The target is the Fe-S cluster assembly iron-binding protein IscA from Lentzea, possibly a single domain of it.

Target sequence: MLEISSAAASAIDDLTGAGERAGLRIQITAETDAGAALSAAVTEQSGPDDQLIRASTGAKVFIEPAAALYLTDKVLDVRKDVDGKVQFTFHGKV

Starting nanobody, numbered sequentially along the chain: QVQLVESGGGLVQAGGSLRLSCAASGSISRYLYMGWYRQAPGKQRELVAAIFRSGNTKYADSVKGRFTLSRDNAKNTVYLQMNSLKPEDTAVYYCNVSSEGRYWGQGTQVTVSS

Computed backbone of the complex, before any changes:
């Protein structure tokens, strides 16, 4: 099951506010021999078979089923890109 | 929309094997992936195995090493080989494709006795 870092949980809270309905939805958008492309977007509506994970902050993460298969051994984390914007990342568990 | 028909379920003792088939009425190549879901009584339906358009396969941790997906493009059919079956694998098994507008067939019952 995908693990959510405390930094990612805080970032999700910042993006969604304190709203109980909103969360981060992770989807697979493309797949090639090189790997999968994933998206992460704030939403108030999950998919019908999404995996739901709640972080310790109460933040919601909805994971599309196929993306969940890709992420079973991963951690959702966050970093800043070259423009200083918050970017969600995935890495292996230690 | 493509129609999908599941078959191959049955009653089997723990440690046994079954092969499920998902026959499609048309091409499945336009979909990002095709997968096998299962739903046990009182539980949420879960995706346990997916085969992507590239041919790559992914599995839930609960079935890794025991289940194997394969595809026969000439027959528009995807197979799920289930080995080392456990009572926890008891469920109705459904195949479906990626994207919106999915609909579910009747599924095929797999029952694993101890």
């Amino acid at each position: 099951m995908l693990e959510i870092s405390s930094a990612a949980a805080s970032a999700i809270d910042d993006l969604t506010g304190a709203g109980e309905r909103a969360g981060l939805r992770i989807q697979i958008t493309a797949e090639t021999d090189a790997g999968a492309a994933l998206s992460a977007a704030v939403t108030e509506q999950s998919g019908p078979d999404d995996q739901l994970i709640r972080a310790s902050t109460g933040a919601k993460v909805f994971i599309e089923p196929a993306a969940a298969l890709y992420l079973t051994d991963k951690v959702l984390d966050v970093r800043k890109d070259v423009d200083g914007k918050v970017q969600f990342t995935f890495h292996g568990k230690v | 929309q493509v129609q999908l028909v599941e078959s191959g379920g049955g009653l089997v003792q723990a440690g046994g094997s079954l092969r499920l088939s998902c026959a499609a009425s048309g091409s499945i190549s336009r979909y990002l992936y095709m997968g096998w879901y299962r739903q046990a009584p009182g539980k949420q339906r879960e995706l346990v195995a997916a085969i992507f358009r590239s041919g790559n396969t992914k599995y839930a941790d609960s079935v890794k090493g025991r289940f194997t997906l394969s595809r026969d493009n000439a027959k528009n059919t995807v197979y799920l080989q289930m080995n080392s079956l456990k009572p926890e694998d008891t469920a109705v098994y459904y195949c479906n494709v990626s994207s919106e507008g999915r609909y579910w067939g009747q599924g095929t019952q797999v029952t694993v006795s101890s």

Every structure and binding outcome here comes from prediction, not measurement.

Q: What does Asn56→His + Tyr59→Trp do in the nanobody's CDR2? Asn56 hydrogen-bonds to target Glu31, while Tyr59 only grazes target Leu69.

A: Computed binding holds level. His56 keeps the hydrogen bond and also reaches target Asp33, and Trp59 remains peripheral, so little seems to change. The starting nanobody stays the working design.

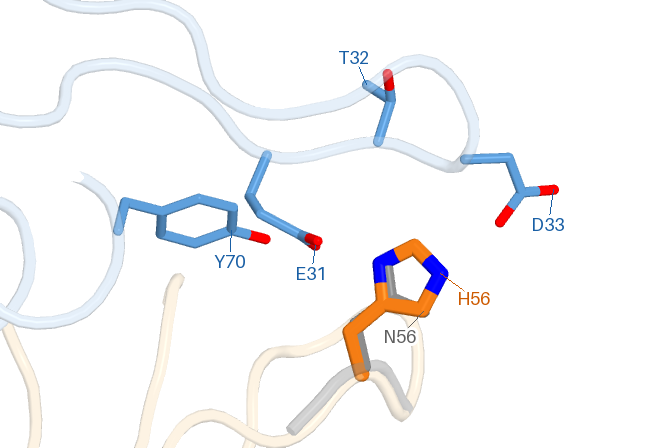
Asn56→His near target Glu31 and Asp33, with the old side chain gray, the new one orange and target residues blue. Dashes in these pictures mark polar contacts in a single prediction; some don't hold up in repeat predictions, and the text doesn't count them.

Q: How does Tyr33→Trp + Phe52→Gln fare? In CDR1, Tyr33 hydrogen-bonds to target Glu64 and lies against Ala66; in CDR2, Phe52 meets target Ile28, Glu31 and Tyr70.

A: Computed binding goes down sharply, leaving no reliable pose. Tryptophan may crowd its site, or polar glutamine may cover Ile28 poorly.

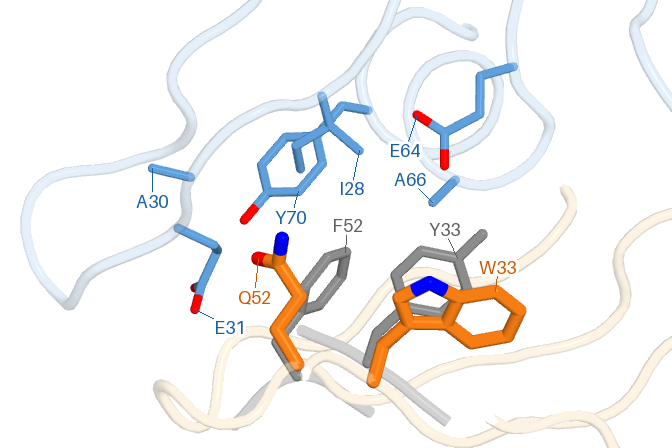
Tyr33→Trp + Phe52→Gln, overlaid on the earlier pose, near target Ile28, Glu31 and Glu64.

Q: What about Gly101→Asn + Arg102→Ser, at CDR3 positions with no lasting hold on the target?

A: The pair is predicted to be very harmful, and the complex becomes uncertain. The contacts do not explain this; altered loop shape or lost positive charge might.

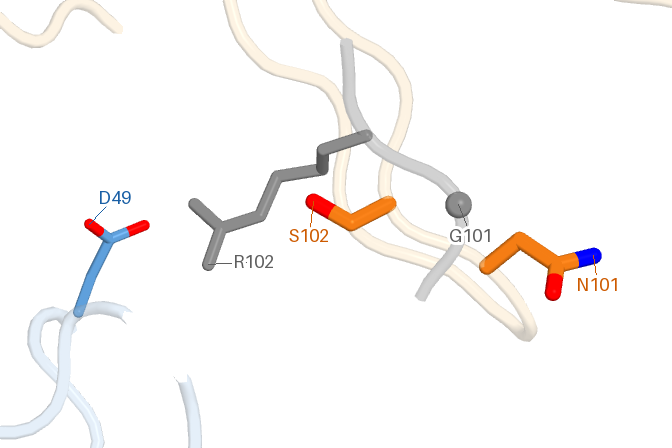
Gly101→Asn + Arg102→Ser near target Asp49.

Q: What follows from Leu32→Asn + Tyr33→Ile? In CDR1, Leu32 rests on target Ile28, Ala30 and Glu31, beside Tyr33 and its bond to target Glu64.

A: Computed binding goes far down, with no dependable placement. Giving up a nonpolar contact and a hydrogen bond together may be too costly.

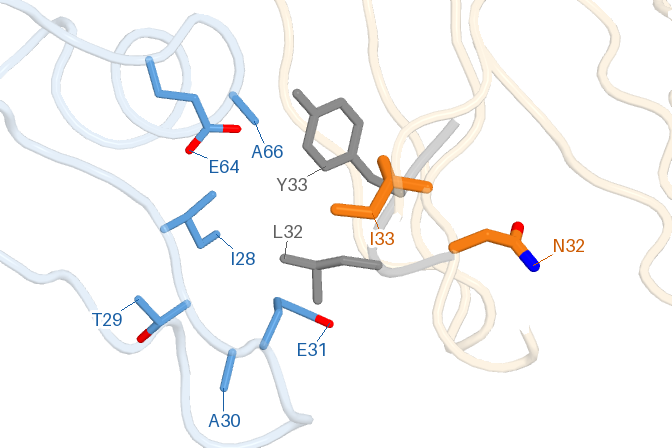
Leu32→Asn + Tyr33→Ile, overlaid on the earlier pose, near target Ile28, Ala30 and Glu64.

Q: And if the same residues, facing target Ile28 and Glu64, become larger through Leu32→Arg + Tyr33→Trp?

A: This is predicted to be severely harmful, and no convincing pose emerges. Both candidates with Trp33 fare badly, which hints at limited room, though neither tests it alone.

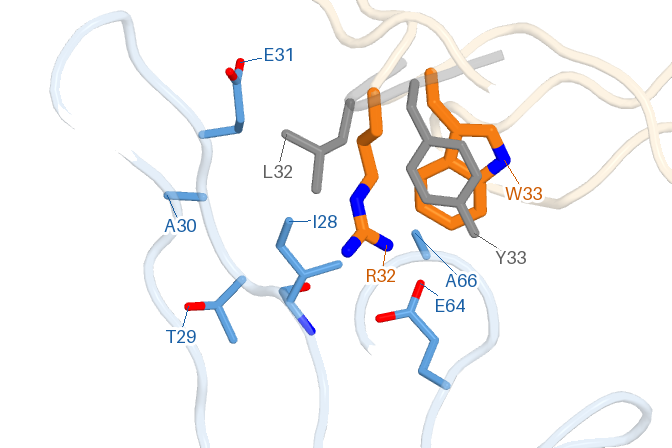
Leu32→Arg + Tyr33→Trp, overlaid on the earlier pose, near target Ile28, Glu31 and Glu64.

Q: What happens with Leu32→Glu + Ser54→Thr? Leu32 covers target Ile28, and Ser54 in CDR2 hydrogen-bonds to target Glu31.

A: Computed binding goes down. Thr54 keeps that bond and adds contact with target Thr32. Glu32 touches target Thr29, Ala30 and the Glu31 backbone but leaves Ile28. Lost nonpolar contact and extra negative charge near Glu31 are plausible causes.

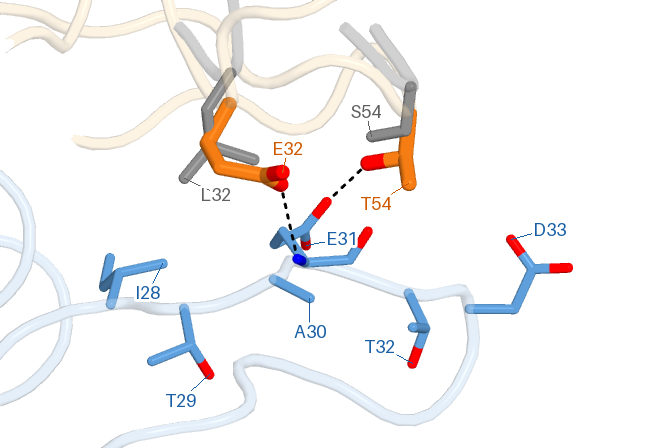
Leu32→Glu + Ser54→Thr near target Ile28, Glu31 and Thr32.

Q: How does Lys58→Leu + Gly101→Glu compare? Lys58 in CDR2 leans on the target's helical Leu69 and Tyr70, while Gly101 has no stable partner.

A: The pair is predicted to be helpful and becomes the working design. Leu58 keeps both contacts, probably suiting this hydrophobic patch better than a charged lysine, while Glu101 finds no steady partner. Binder Arg45 and Arg102 gain salt bridges to target Asp49, although a few contacts disappear, including binder Phe52's with target Tyr70. Neither substitution can take sole credit.

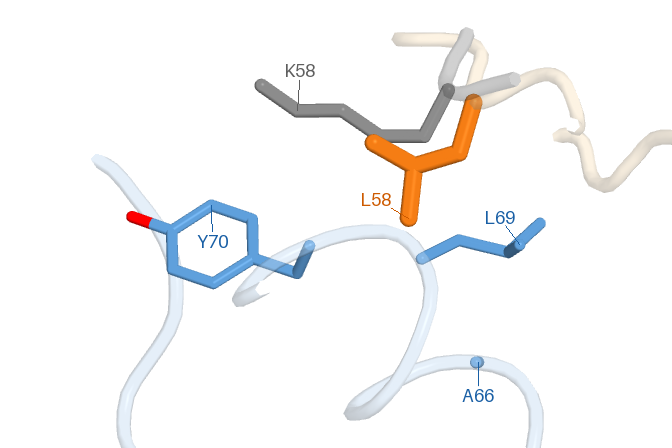
Lys58→Leu near target Ala66, Leu69 and Tyr70.

Q: What comes of Phe52→Ile + Tyr59→Val? Phe52 now lies over target Ile28 and Glu31, and Tyr59 still skims Leu69.

A: Computed binding goes down steeply, without a trustworthy pose. The flat ring at 52 seems the likelier loss, although Tyr59 could be supporting the nanobody's own structure.

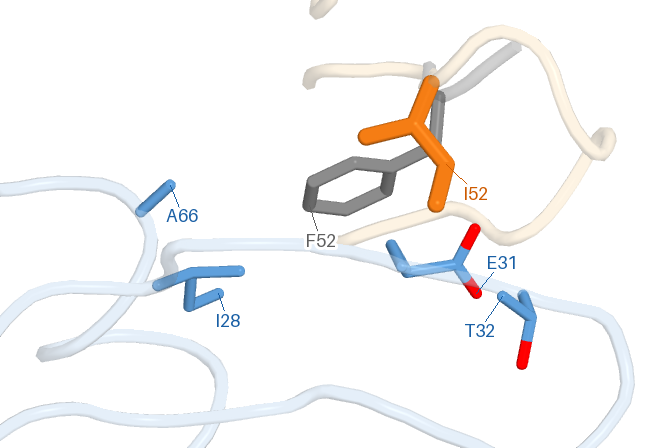
Phe52→Ile, overlaid on the earlier pose, near target Ile28 and Glu31.

Q: What is the effect of Tyr33→Ile + Ser98→Arg? Tyr33 contacts target Glu64 and Ala66, while Ser98 in CDR3 makes no consistent contact.

A: Computed binding goes up, and this candidate becomes the working design. Ile33 nestles against target Ile28 and Ala66. Arg98 forms a salt bridge with target Glu64 and a hydrogen bond to the Ile28 backbone. The two appear to divide tyrosine's nonpolar and polar jobs, which may explain why Ile33 fared badly earlier, with Asn32 and without Arg98.

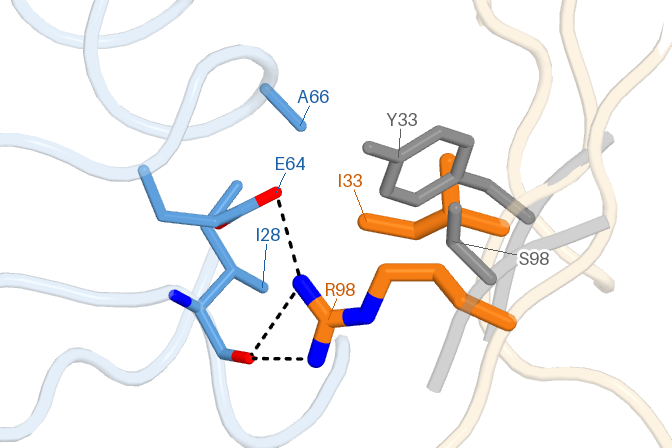
Tyr33→Ile + Ser98→Arg near target Ile28, Glu64 and Ala66.

Q: Where does Ile33→Asp + Phe52→Leu lead, given that both old side chains touch target Ile28?

A: It is predicted to be highly harmful, with no settled pose. Aspartate would put negative charge on a nonpolar patch near target Glu64, and leucine may not replace the ring's broad surface.

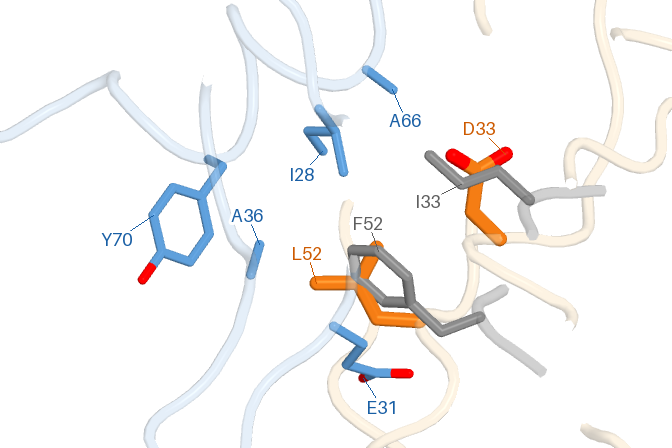
Ile33→Asp + Phe52→Leu near target Ile28, Glu31 and Ala66.

Q: What about Leu32→Asn + Arg102→Tyr? Leu32 spans target Ile28, Thr29 and Ala30. Arg102 now pairs with target Glu64, close to the like-charged Arg25.

A: Computed binding goes down. Asn32 merely brushes Thr29, and Tyr102 offers Glu64 a hydrogen bond instead of a salt bridge. These losses apparently outweigh any relief of repulsion from Arg25.

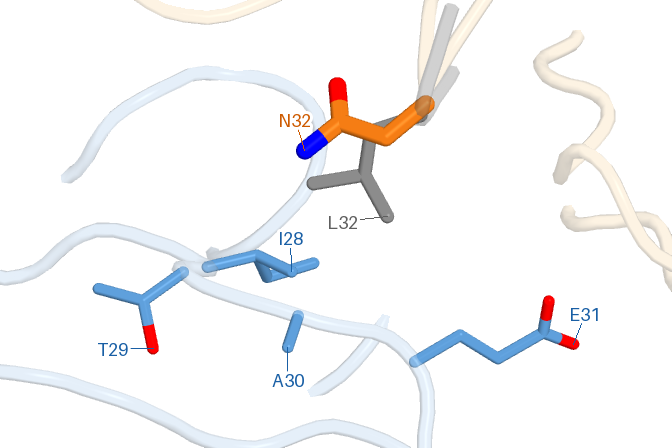
Leu32→Asn near target Ile28, Thr29 and Ala30.

Q: How does Leu32→Phe + Ser54→Ala turn out? Leu32 lines the target's Ile28–Ala30 strand, and Ser54 bonds to target Glu31 through both side chain and backbone.

A: The combination is predicted to be harmful. Phe32 touches the same residues, but Ala54 keeps only the backbone bond. Binder Asn56 also loses its bond to Glu31, while Arg53 gains one through its backbone. Weaker side-chain bonding around Glu31 is a likely cost, though the larger ring may contribute.

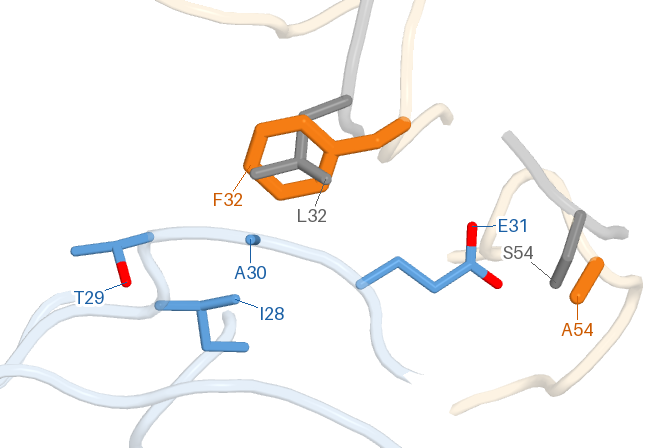
Leu32→Phe + Ser54→Ala near target Ile28, Ala30 and Glu31.

Q: What does Arg98→Lys + Arg102→Thr do? Both arginines form salt bridges with target Glu64, and Arg98 also bonds to the target's Ile28 backbone.

A: Computed binding goes down. Lys98 retains its salt bridge but misses the backbone, and Thr102 holds nothing steadily. Arginine's branched tip probably serves two partners more easily than lysine's single amine, though losing the second bridge may matter as much.

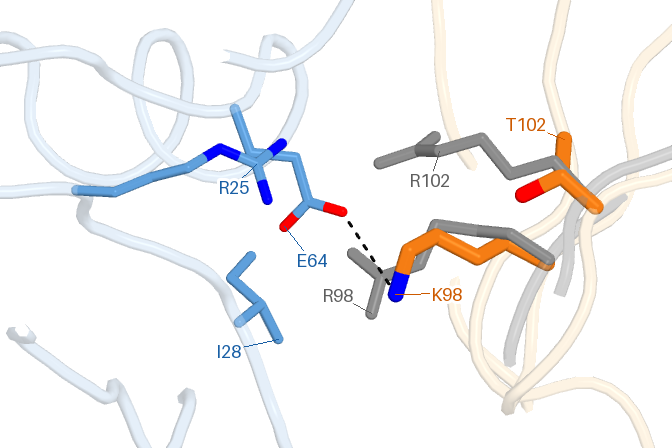
Arg98→Lys + Arg102→Thr near target Arg25, Ile28 and Glu64.

Q: What results from Ser54→Asp + Arg98→Glu, where Ser54 engages target Glu31 and Arg98 engages target Glu64?

A: The change is predicted to be very harmful, leaving the placement unresolved. Each new acid would face a target glutamate, so repulsion is the natural suspect.

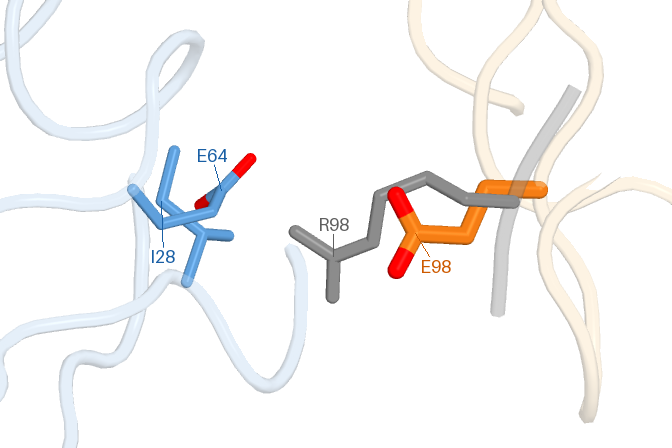
Arg98→Glu, overlaid on the earlier pose, near target Ile28 and Glu64.

Q: How does Ile33→Met + Phe52→Tyr fare? Ile33 sits on target Ile28 and Ala66, and Phe52 on target Ile28 and Glu31.

A: Computed binding goes down heavily, and no credible pose remains. Both substitutions are chemically mild, so the site may be too snug for a longer chain or an added hydroxyl.

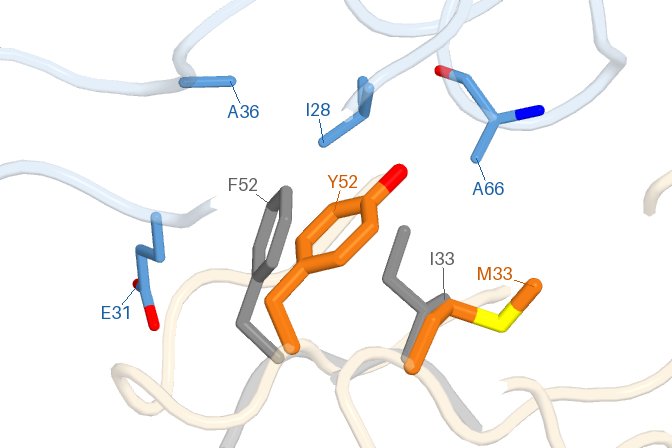
Ile33→Met + Phe52→Tyr, overlaid on the earlier pose, near target Ile28, Glu31 and Ala66.

Q: What happens with Leu32→Phe + Ile33→Tyr, replacing neighbours that share target Ile28 and reach Ala30 and Ala66, respectively?

A: It is predicted to be strongly harmful, with no reliable complex. Tyr33 was accommodated at the start, but may now compete with binder Arg98 for space near target Glu64, or be crowded by Phe32.

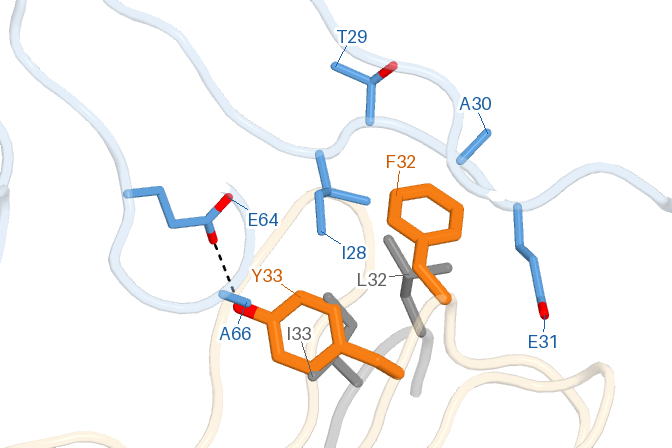
Leu32→Phe + Ile33→Tyr near target Ile28, Glu64 and Ala66.

The best design overall carries Tyr33→Ile + Lys58→Leu + Ser98→Arg + Gly101→Glu. Its modelled interface is confident, and its predicted binding exceeds the starting nanobody's.

Final sequence: QVQLVESGGGLVQAGGSLRLSCAASGSISRYLIMGWYRQAPGKQRELVAAIFRSGNTLYADSVKGRFTLSRDNAKNTVYLQMNSLKPEDTAVYYCNVRSEERYWGQGTQVTVSS

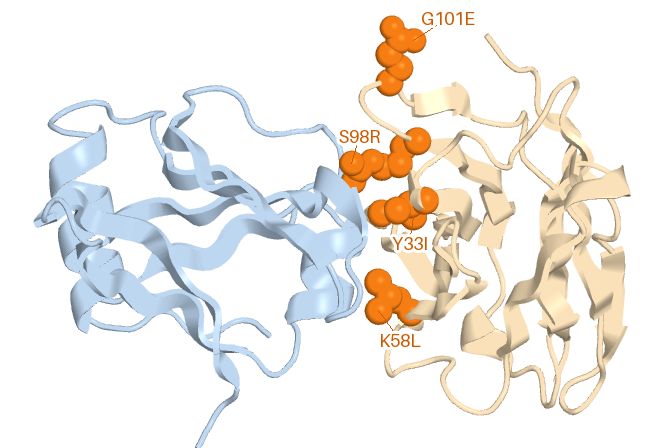
The whole final complex, with the target pale blue, the binder pale orange and side chains that differ from the start as orange spheres.

Q: What does this target want from a binder?

A: The predictions favor nonpolar cover on two patches. Binder Leu32, Ile33 and Phe52 surround target Ile28, while Leu58 and framework Leu47 cover the helix bearing Ala66, Leu69 and Tyr70. They also favor hydrogen-bond donors and positive charges opposite the target's acids: Ser54 and Asn56 for Glu31, Arg98 and Arg102 for Glu64, and framework Arg45 for Asp49.

They disfavor acids facing those glutamates, polar or bulkier replacements for Leu32 and Ile33, and giving up Phe52, Arg98 or Arg102. Because substitutions always came in pairs, these single-position preferences remain inferences.